The target is the bacterial proteic killer suppression protein: MEVEFKNKKLQKCYEIHSKGVREFGDVVASKYILRINTIMAASNIDELNRMPVIRCHPLHGNREGQYAINLTGQMRLIFTLDGDKLQIAKIEEVSKHYDG

The starting design was a 92-residue minibinder: DEEEVEELEEELEELFDKIMMQLYKFYQSLLEKALKKLDEEDEEEGEDEEERRRRRRRIIKKFRKGYIRKYRIIRQLMFAVMELLKELEEEQ

Structure prediction before any mutation:
Amino acid sequence: MEVEFKNKKLQKCYEIHSKGVREFGDVVASKYILRINTIMAASNIDELNRMPVIRCHPLHGNREGQYAINLTGQMRLIFTLDGDKLQIAKIEEVSKHYDG
Amino acid sequence: DEEEVEELEEELEELFDKIMMQLYKFYQSLLEKALKKLDEEDEEEGEDEEERRRRRRRIIKKFRKGYIRKYRIIRQLMFAVMELLKELEEEQ
Repeated sequence: MEVEFKNKKLQKCYEIHSKGVREFGDVVASKYILRINTIMAASNIDELNRMPVIRCHPLHGNREGQYAINLTGQMRLIFTLDGDKLQIAKIEEVSKHYDG
Repeated sequence: DEEEVEELEEELEELFDKIMMQLYKFYQSLLEKALKKLDEEDEEEGEDEEERRRRRRRIIKKFRKGYIRKYRIIRQLMFAVMELLKELEEEQ
């Protein structure tokens, strides 16, 4: 899938590991990179939803239209889908587990 | 036996993450060397910053594409292993 970022800060955290460490801490920064790479490597959202340990799932309520992937037990990666075939994942934020 | 398969899947995913993070760090090391060499060739401290930024972005994109290609292949292999484990569990 293609990946876009909501802002340059999120993009730099992906591109430069030390920027991510400063923003999120070492563990979250590493998982952030790995999960974005997983999204890039996936063909579509259905493939992501079938990955057992990643726990990719849609959100509901006031977060309708968003998806979450686990980074750690406390932190999640939030993204949305775009494009005619939902082939573009837009990285929205790194969020706490229960901000829902 | 179901519990053993679940534990093995979690261990495989953690192993995959460790491997891919090490591969990512290796690619970042190669990328940093390539960018440093580019900066040395662009000794002129002039107003070439826009073209220099464009060249750097192209190099970064090329390295990332190579890394993601390997990530996808390794992920597909791990999927195949997990599917095989599930089939073995069904046969007992």

The site was mostly helical. It centred on the target's Ser30 to Ala41 stretch, flanked by its Tyr14 to His17 segment and its Glu47 to Arg55 region, and the binder addressed it with two helices. All structures and binding effects described here were computed, and none was measured.

## Step 1: E13S and M78E

The binder's Glu13, on helix 1, lay against target Val53, while Met78, on helix 2, had no consistent partner. Predicted binding improved, and both substitutions were kept. Ser13 still met target Val53 and Glu78 stayed free, but binder Tyr71 gained side-chain contact with target Leu34, and binder Arg72 a salt bridge to target Glu47. Contacts at the substituted positions did not explain the gain.

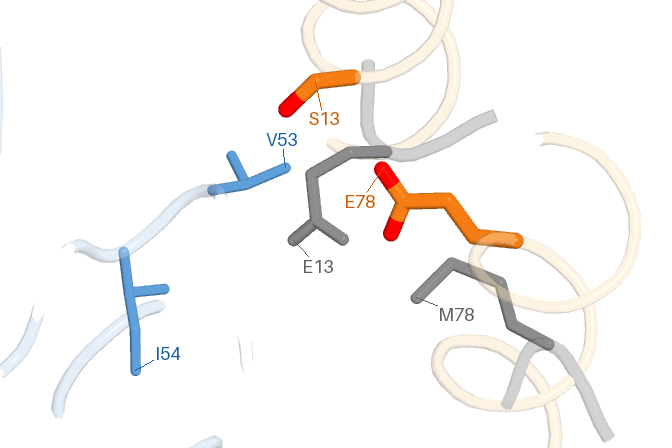
E13S and M78E with target Val53 and Ile54, showing old side chains in gray, new ones in orange and target residues in blue. Each close-up shows one of several predicted models, with close polar atoms joined by dashes; some don't hold up in repeat predictions, and the text doesn't count them.

## Step 2: E10K, I68Q and R72Q

Glu10 grazed target Arg55, Ile68 sat against target Asn37, Met40 and Ala41, and Arg72 bonded to the target's Ala41 backbone and Glu47. Predicted affinity fell sharply. No reliable pose emerged, so a polar amide being unwelcome at the largely nonpolar Ile68 contact was only a guess.

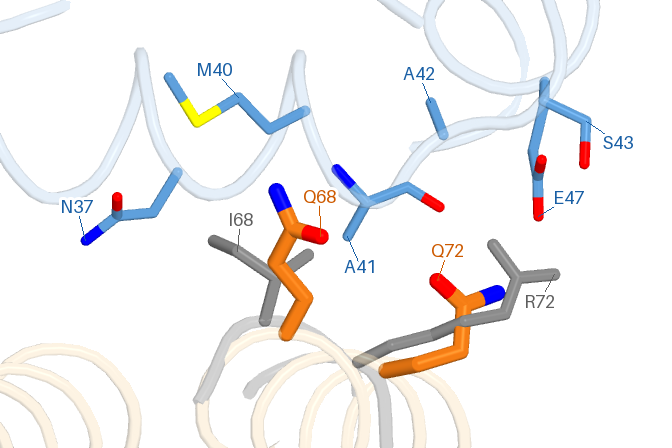
I68Q and R72Q near target Asn37, Met40, Ala41 and Glu47.

## Step 3: M21T and I68S

Met21 rested on target Ser30 and Leu34, and Ile68 on target Asn37, Met40 and Ala41. The modelled interaction became much weaker, and the binder could not be placed with confidence. Shorter, polar side chains probably gave up hydrophobic contact on both helices.

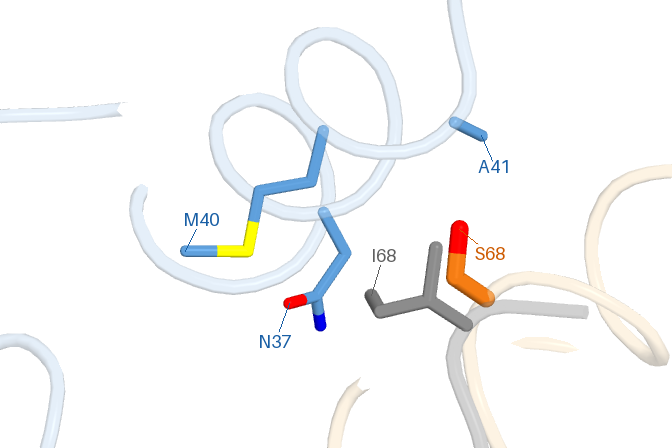
I68S beside target Asn37, Met40 and Ala41.

## Step 4: Q28R and R75I

Gln28 just reached target Glu15, and Arg75 stood near another positive charge, target Arg35. Predicted affinity rose, making this the running best. Arg28 lay against target His17 and hydrogen-bonded to it, while Ile75 covered target Ala41 and Met51. Replacing charge repulsion with nonpolar contact plausibly helped, as may the new hydrogen bond, even though binder Tyr71 lost its own hydrogen bonds.

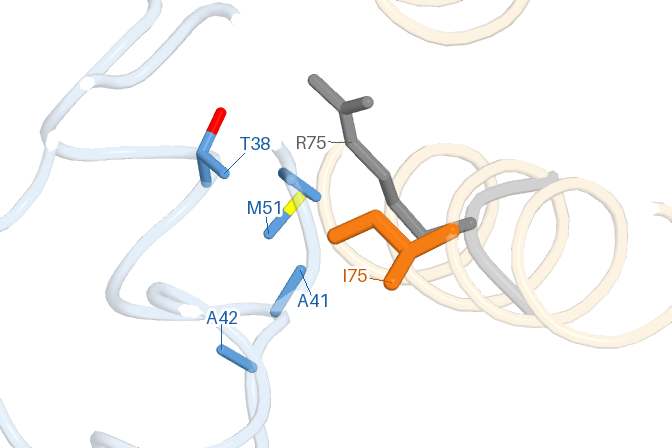
R75I near target Thr38, Ala41 and Met51, with the old binder overlaid on the new pose.

## Step 5: E78M and F79V

Glu78 skimmed target Met51, and Phe79 spanned target Glu47, Arg50 and Met51. This pair reduced predicted binding. Met78 picked up target Met51, but Val79 reached only target Arg50, and binder Gln76 lost its hydrogen bond to target Glu47. Valine was probably too small to stand in for the ring.

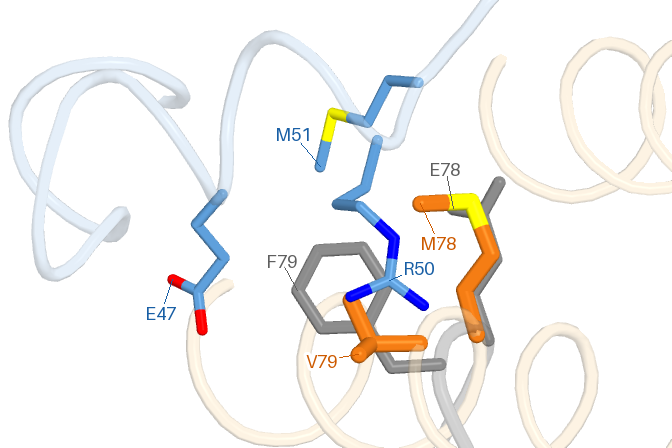
F79V and E78M with target Glu47, Arg50 and Met51.

## Step 6: I68L and E78A

Ile68 contacted target Asn37, Met40 and Ala41, whereas Glu78 hardly met target Met51. The modelled interaction weakened greatly. Leu68 kept target Met40 and Ala41 but lost Asn37, and several helix 1 contacts disappeared. Since leucine is similarly hydrophobic, isoleucine's shape may matter, although E78A could have contributed.

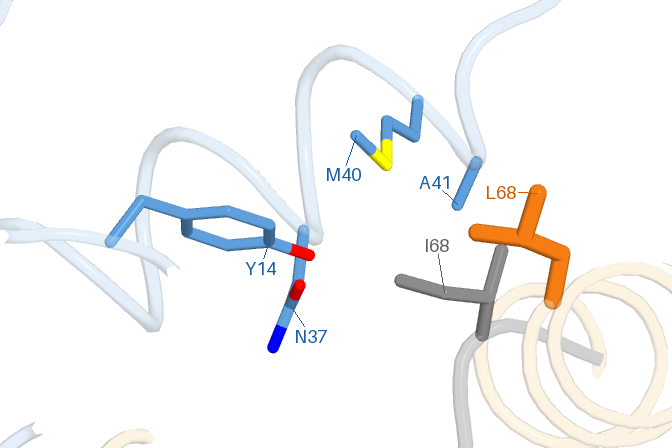
I68L among target Tyr14, Asn37, Met40 and Ala41.

## Step 7: D17Q, I68F and R72L

Asp17 formed salt bridges with target Lys31 and Arg35, Ile68 occupied the patch around target Met40, and Arg72 paired with target Glu47. Predicted binding was severely reduced, leaving no dependable pose. Neutralising Asp17 and crowding position 68 were plausible causes, but neither could be separated from R72L.

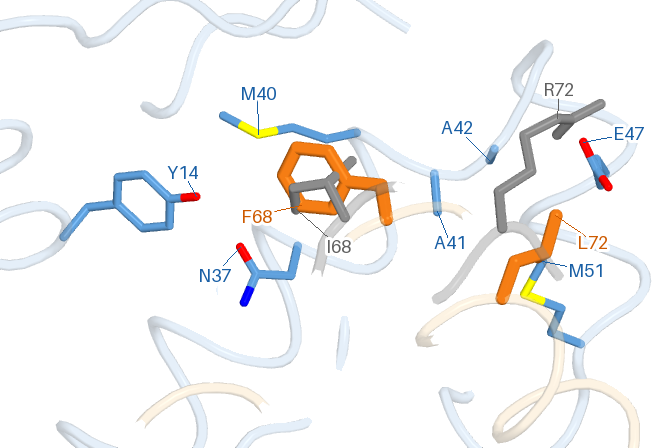
I68F and R72L near target Asn37, Met40, Ala41 and Glu47.

## Step 8: R64V, I68H and Y71Q

Arg64 leaned on target Tyr14, Ile68 on target Asn37, Met40 and Ala41, and Tyr71 on target Leu34 and Asn37. A large fall in predicted affinity followed. The pose shifted, with His68 and Gln71 both hydrogen-bonding to target Asn37 and Val64 only brushing target Glu15. The new polar bonds apparently could not repay the lost nonpolar contact.

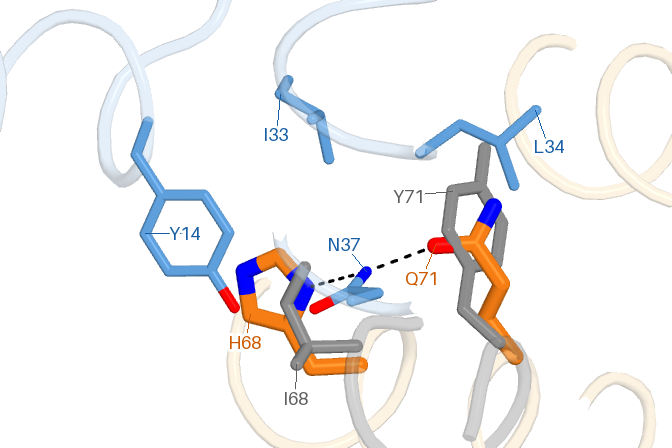
I68H and Y71Q with target Tyr14, Leu34 and Asn37, the old binder overlaid on the new pose.

## Step 9: M21W and Y67H

Met21 lay across target Ser30, Lys31 and Leu34, and Tyr67 against target Asn37. Predicted binding was essentially unchanged, so the step 4 design remained the running best. In a shifted pose, Trp21 reached target His17 and Ile33, but His67 scarcely met target Asn37, and binder Ser13 and Asp17 lost contacts around target Pro52 and Val53. Gains and losses seemed to cancel.

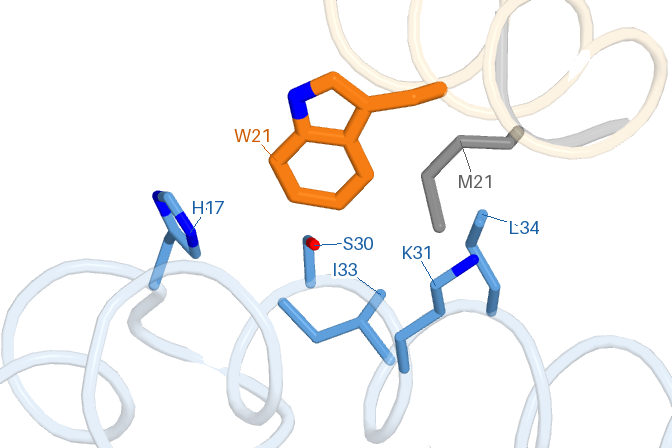
M21W with target His17, Ser30, Lys31, Ile33 and Leu34.

## Step 10: I60R and R72K

Ile60 had no regular partner, while Arg72 bonded to the target's Ala41 backbone, Ser43 and Glu47. The modelled interaction got stronger, and both substitutions were carried forward. Arg60 reached target Ile16, and Lys72 simply rested on target Ala41. Either the added contact outweighed the lost polar bonds, or those bonds were worth little, as is common where water competes for them.

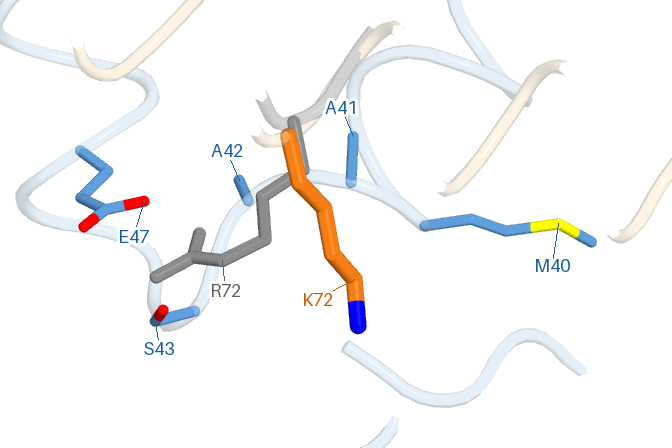
R72K near target Ala41, Ser43 and Glu47.

## Step 11: D17W and F79K

Asp17 paired with target Lys31 and Arg35, and Phe79 covered target Glu47, Arg50 and Met51. Predicted affinity dropped steeply. Trp17 spread over target Leu34, Arg35, Thr38, Val53 and Ile54 but gave up the salt bridges. Lys79 paired with target Glu47, yet sat near the positive target Arg50. Broader contact probably could not offset the poorer charge match and the missing phenyl ring.

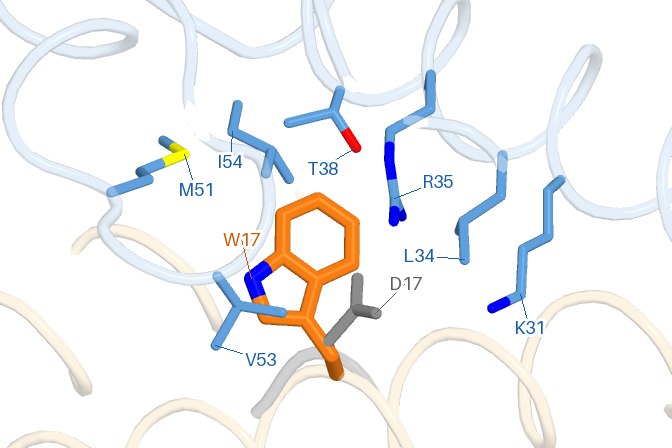
D17W among target Lys31, Leu34, Arg35, Thr38 and Val53.

## Step 12: E14Q and I75A

Glu14 grazed target Val53, and Ile75 lay on target Ala41 and Met51. The result was a far weaker modelled interaction. Gln14 remained marginal, while Ala75 lost target Met51 and hardly reached target Ala41. Lost hydrophobic bulk was the likelier cause, though removing Glu14's charge may also have mattered.

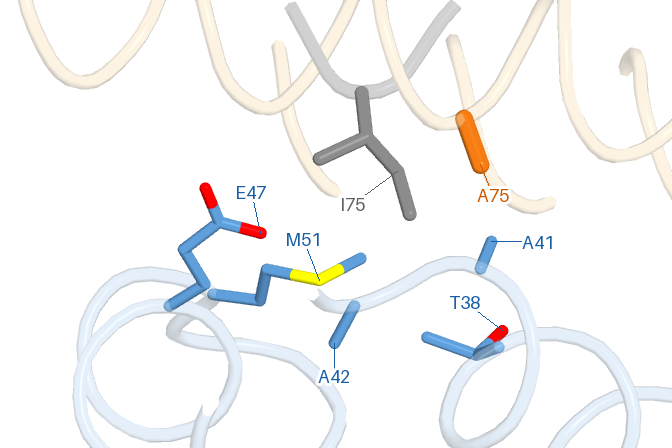
I75A near target Thr38, Ala41 and Met51.

## Step 13: E78M and F79Y

Glu78 sat at the edge of target Met51, and Phe79 against target Glu47, Arg50 and Met51. Predicted binding was greatly reduced. Tyr79 kept those partners and hydrogen-bonded to the target's Glu47 backbone, Met78 met target Met51, and binder Ile75 lost target Ala41. These modest changes did not explain so large a drop.

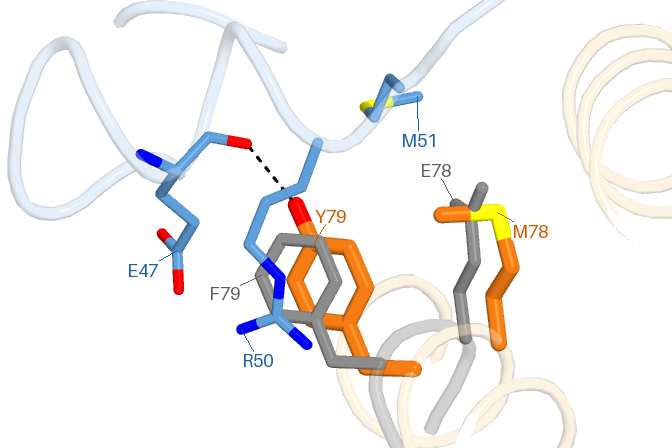
F79Y and E78M with target Glu47, Arg50 and Met51.

## Step 14: E10L, E43D and Y71L

Glu10 now formed a salt bridge with target Arg55, Glu43 made no lasting contact, and Tyr71 touched target Leu34 and Asn37. Predicted affinity rose, and all three substitutions entered the running best. Leu10 met target Pro52, Leu71 settled against target Asn37 and Ala41, and Asp43 stayed free. The leucines plausibly suited these largely nonpolar surfaces, but neither was tested alone.

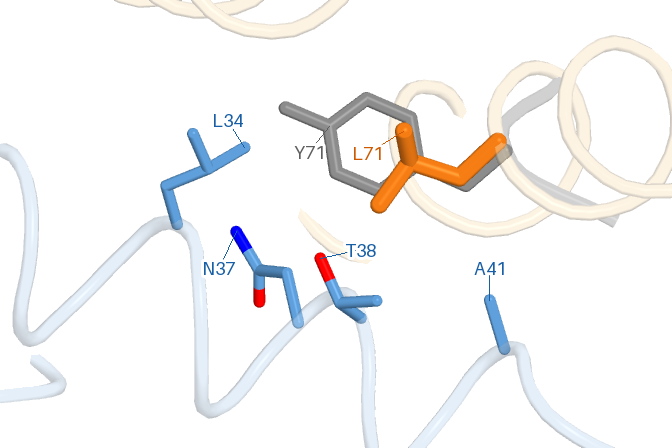
Y71L beside target Leu34, Asn37, Thr38 and Ala41.

## Step 15: L71V, F79G and M82V

Leu71 touched target Asn37 and Ala41, Phe79 target Glu47, Arg50 and Met51, and Met82 target Pro52. Shrinking all three weakened the modelled interaction. Val71 retained only target Ala41, while Gly79 and Val82 had no steady partners, presumably because they no longer reached across the interface.

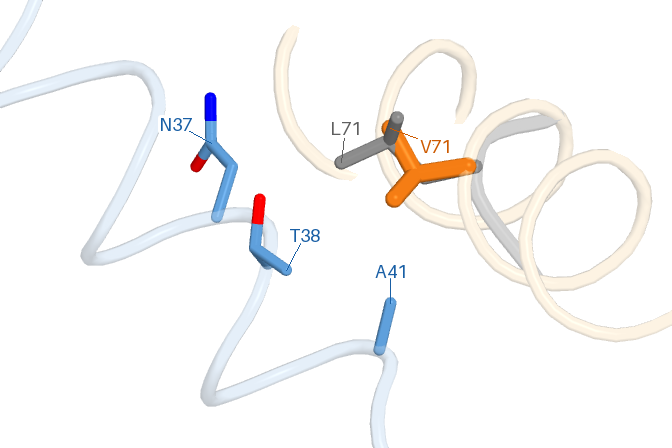
L71V with target Asn37, Thr38 and Ala41.

## Step 16: F16H and K72R

Phe16 had no persistent contact, and Lys72 rested on target Ala41. Predicted affinity fell a long way. His16 reached target Val53 and Arg72 regained target Ser43 and Glu47, but binder Leu10, Ser13 and Glu14 lost contacts at target Pro52 and Val53. Disturbing this part of helix 1 may have cost more than the restored bonds returned.

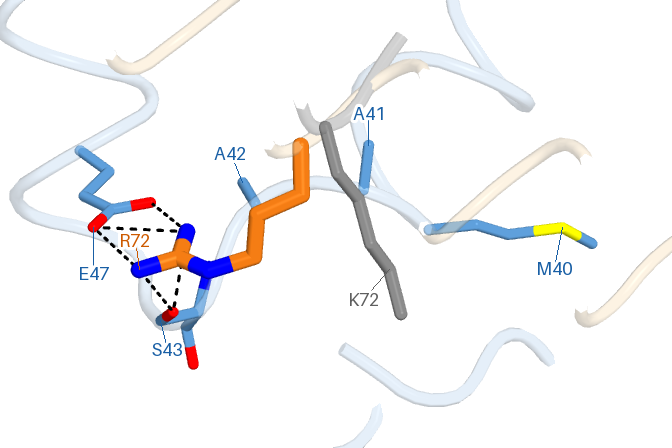
K72R near target Ala41, Ser43 and Glu47.

## The final design

The step 14 design was best overall, combining E13S, M78E, Q28R, R75I, I60R, R72K, E10L, E43D and Y71L, with predicted binding far stronger than at the start.

Its sequence was: DEEEVEELELELSELFDKIMMQLYKFYRSLLEKALKKLDEEDDEEGEDEEERRRRRRRIRKKFRKGYIRKLKIIIQLEFAVMELLKELEEEQ

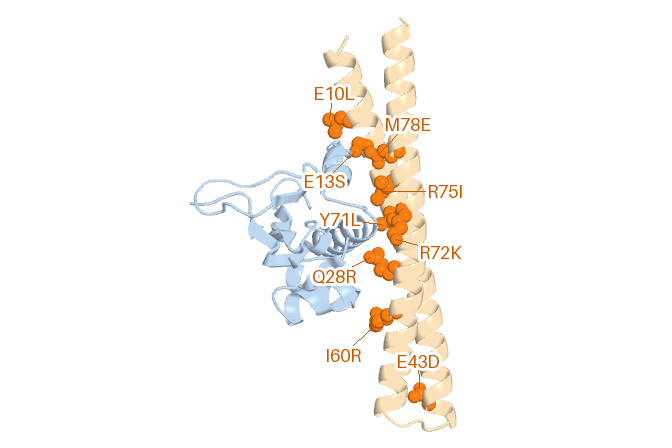
The final complex, with the target pale blue, the binder pale orange and side chains that differ from the start as orange spheres.

The predictions favored a hydrophobic face on binder helix 2, with Ile68, Leu71 and Ile75 surrounding target Ala41, and Phe79 over target Glu47, Arg50 and Met51. Every design that replaced Ile68, even with leucine, fared much worse, and every design that replaced Phe79 lost ground, although each carried other substitutions too.

On helix 1, they favored an acidic Asp17 facing target Lys31 and Arg35, a sizeable nonpolar residue at 21 over target Leu34, and Leu10 and Ser13 against target Pro52. At the edges, binder Arg28 by target His17, Arg60 by target Ile16 and Lys72 by target Ala41 accompanied predicted gains. The models argued against small side chains at binder positions 75 and 79, positive charge beside target Arg35 or Arg50, and giving up well-fitted nonpolar contact for extra hydrogen bonds.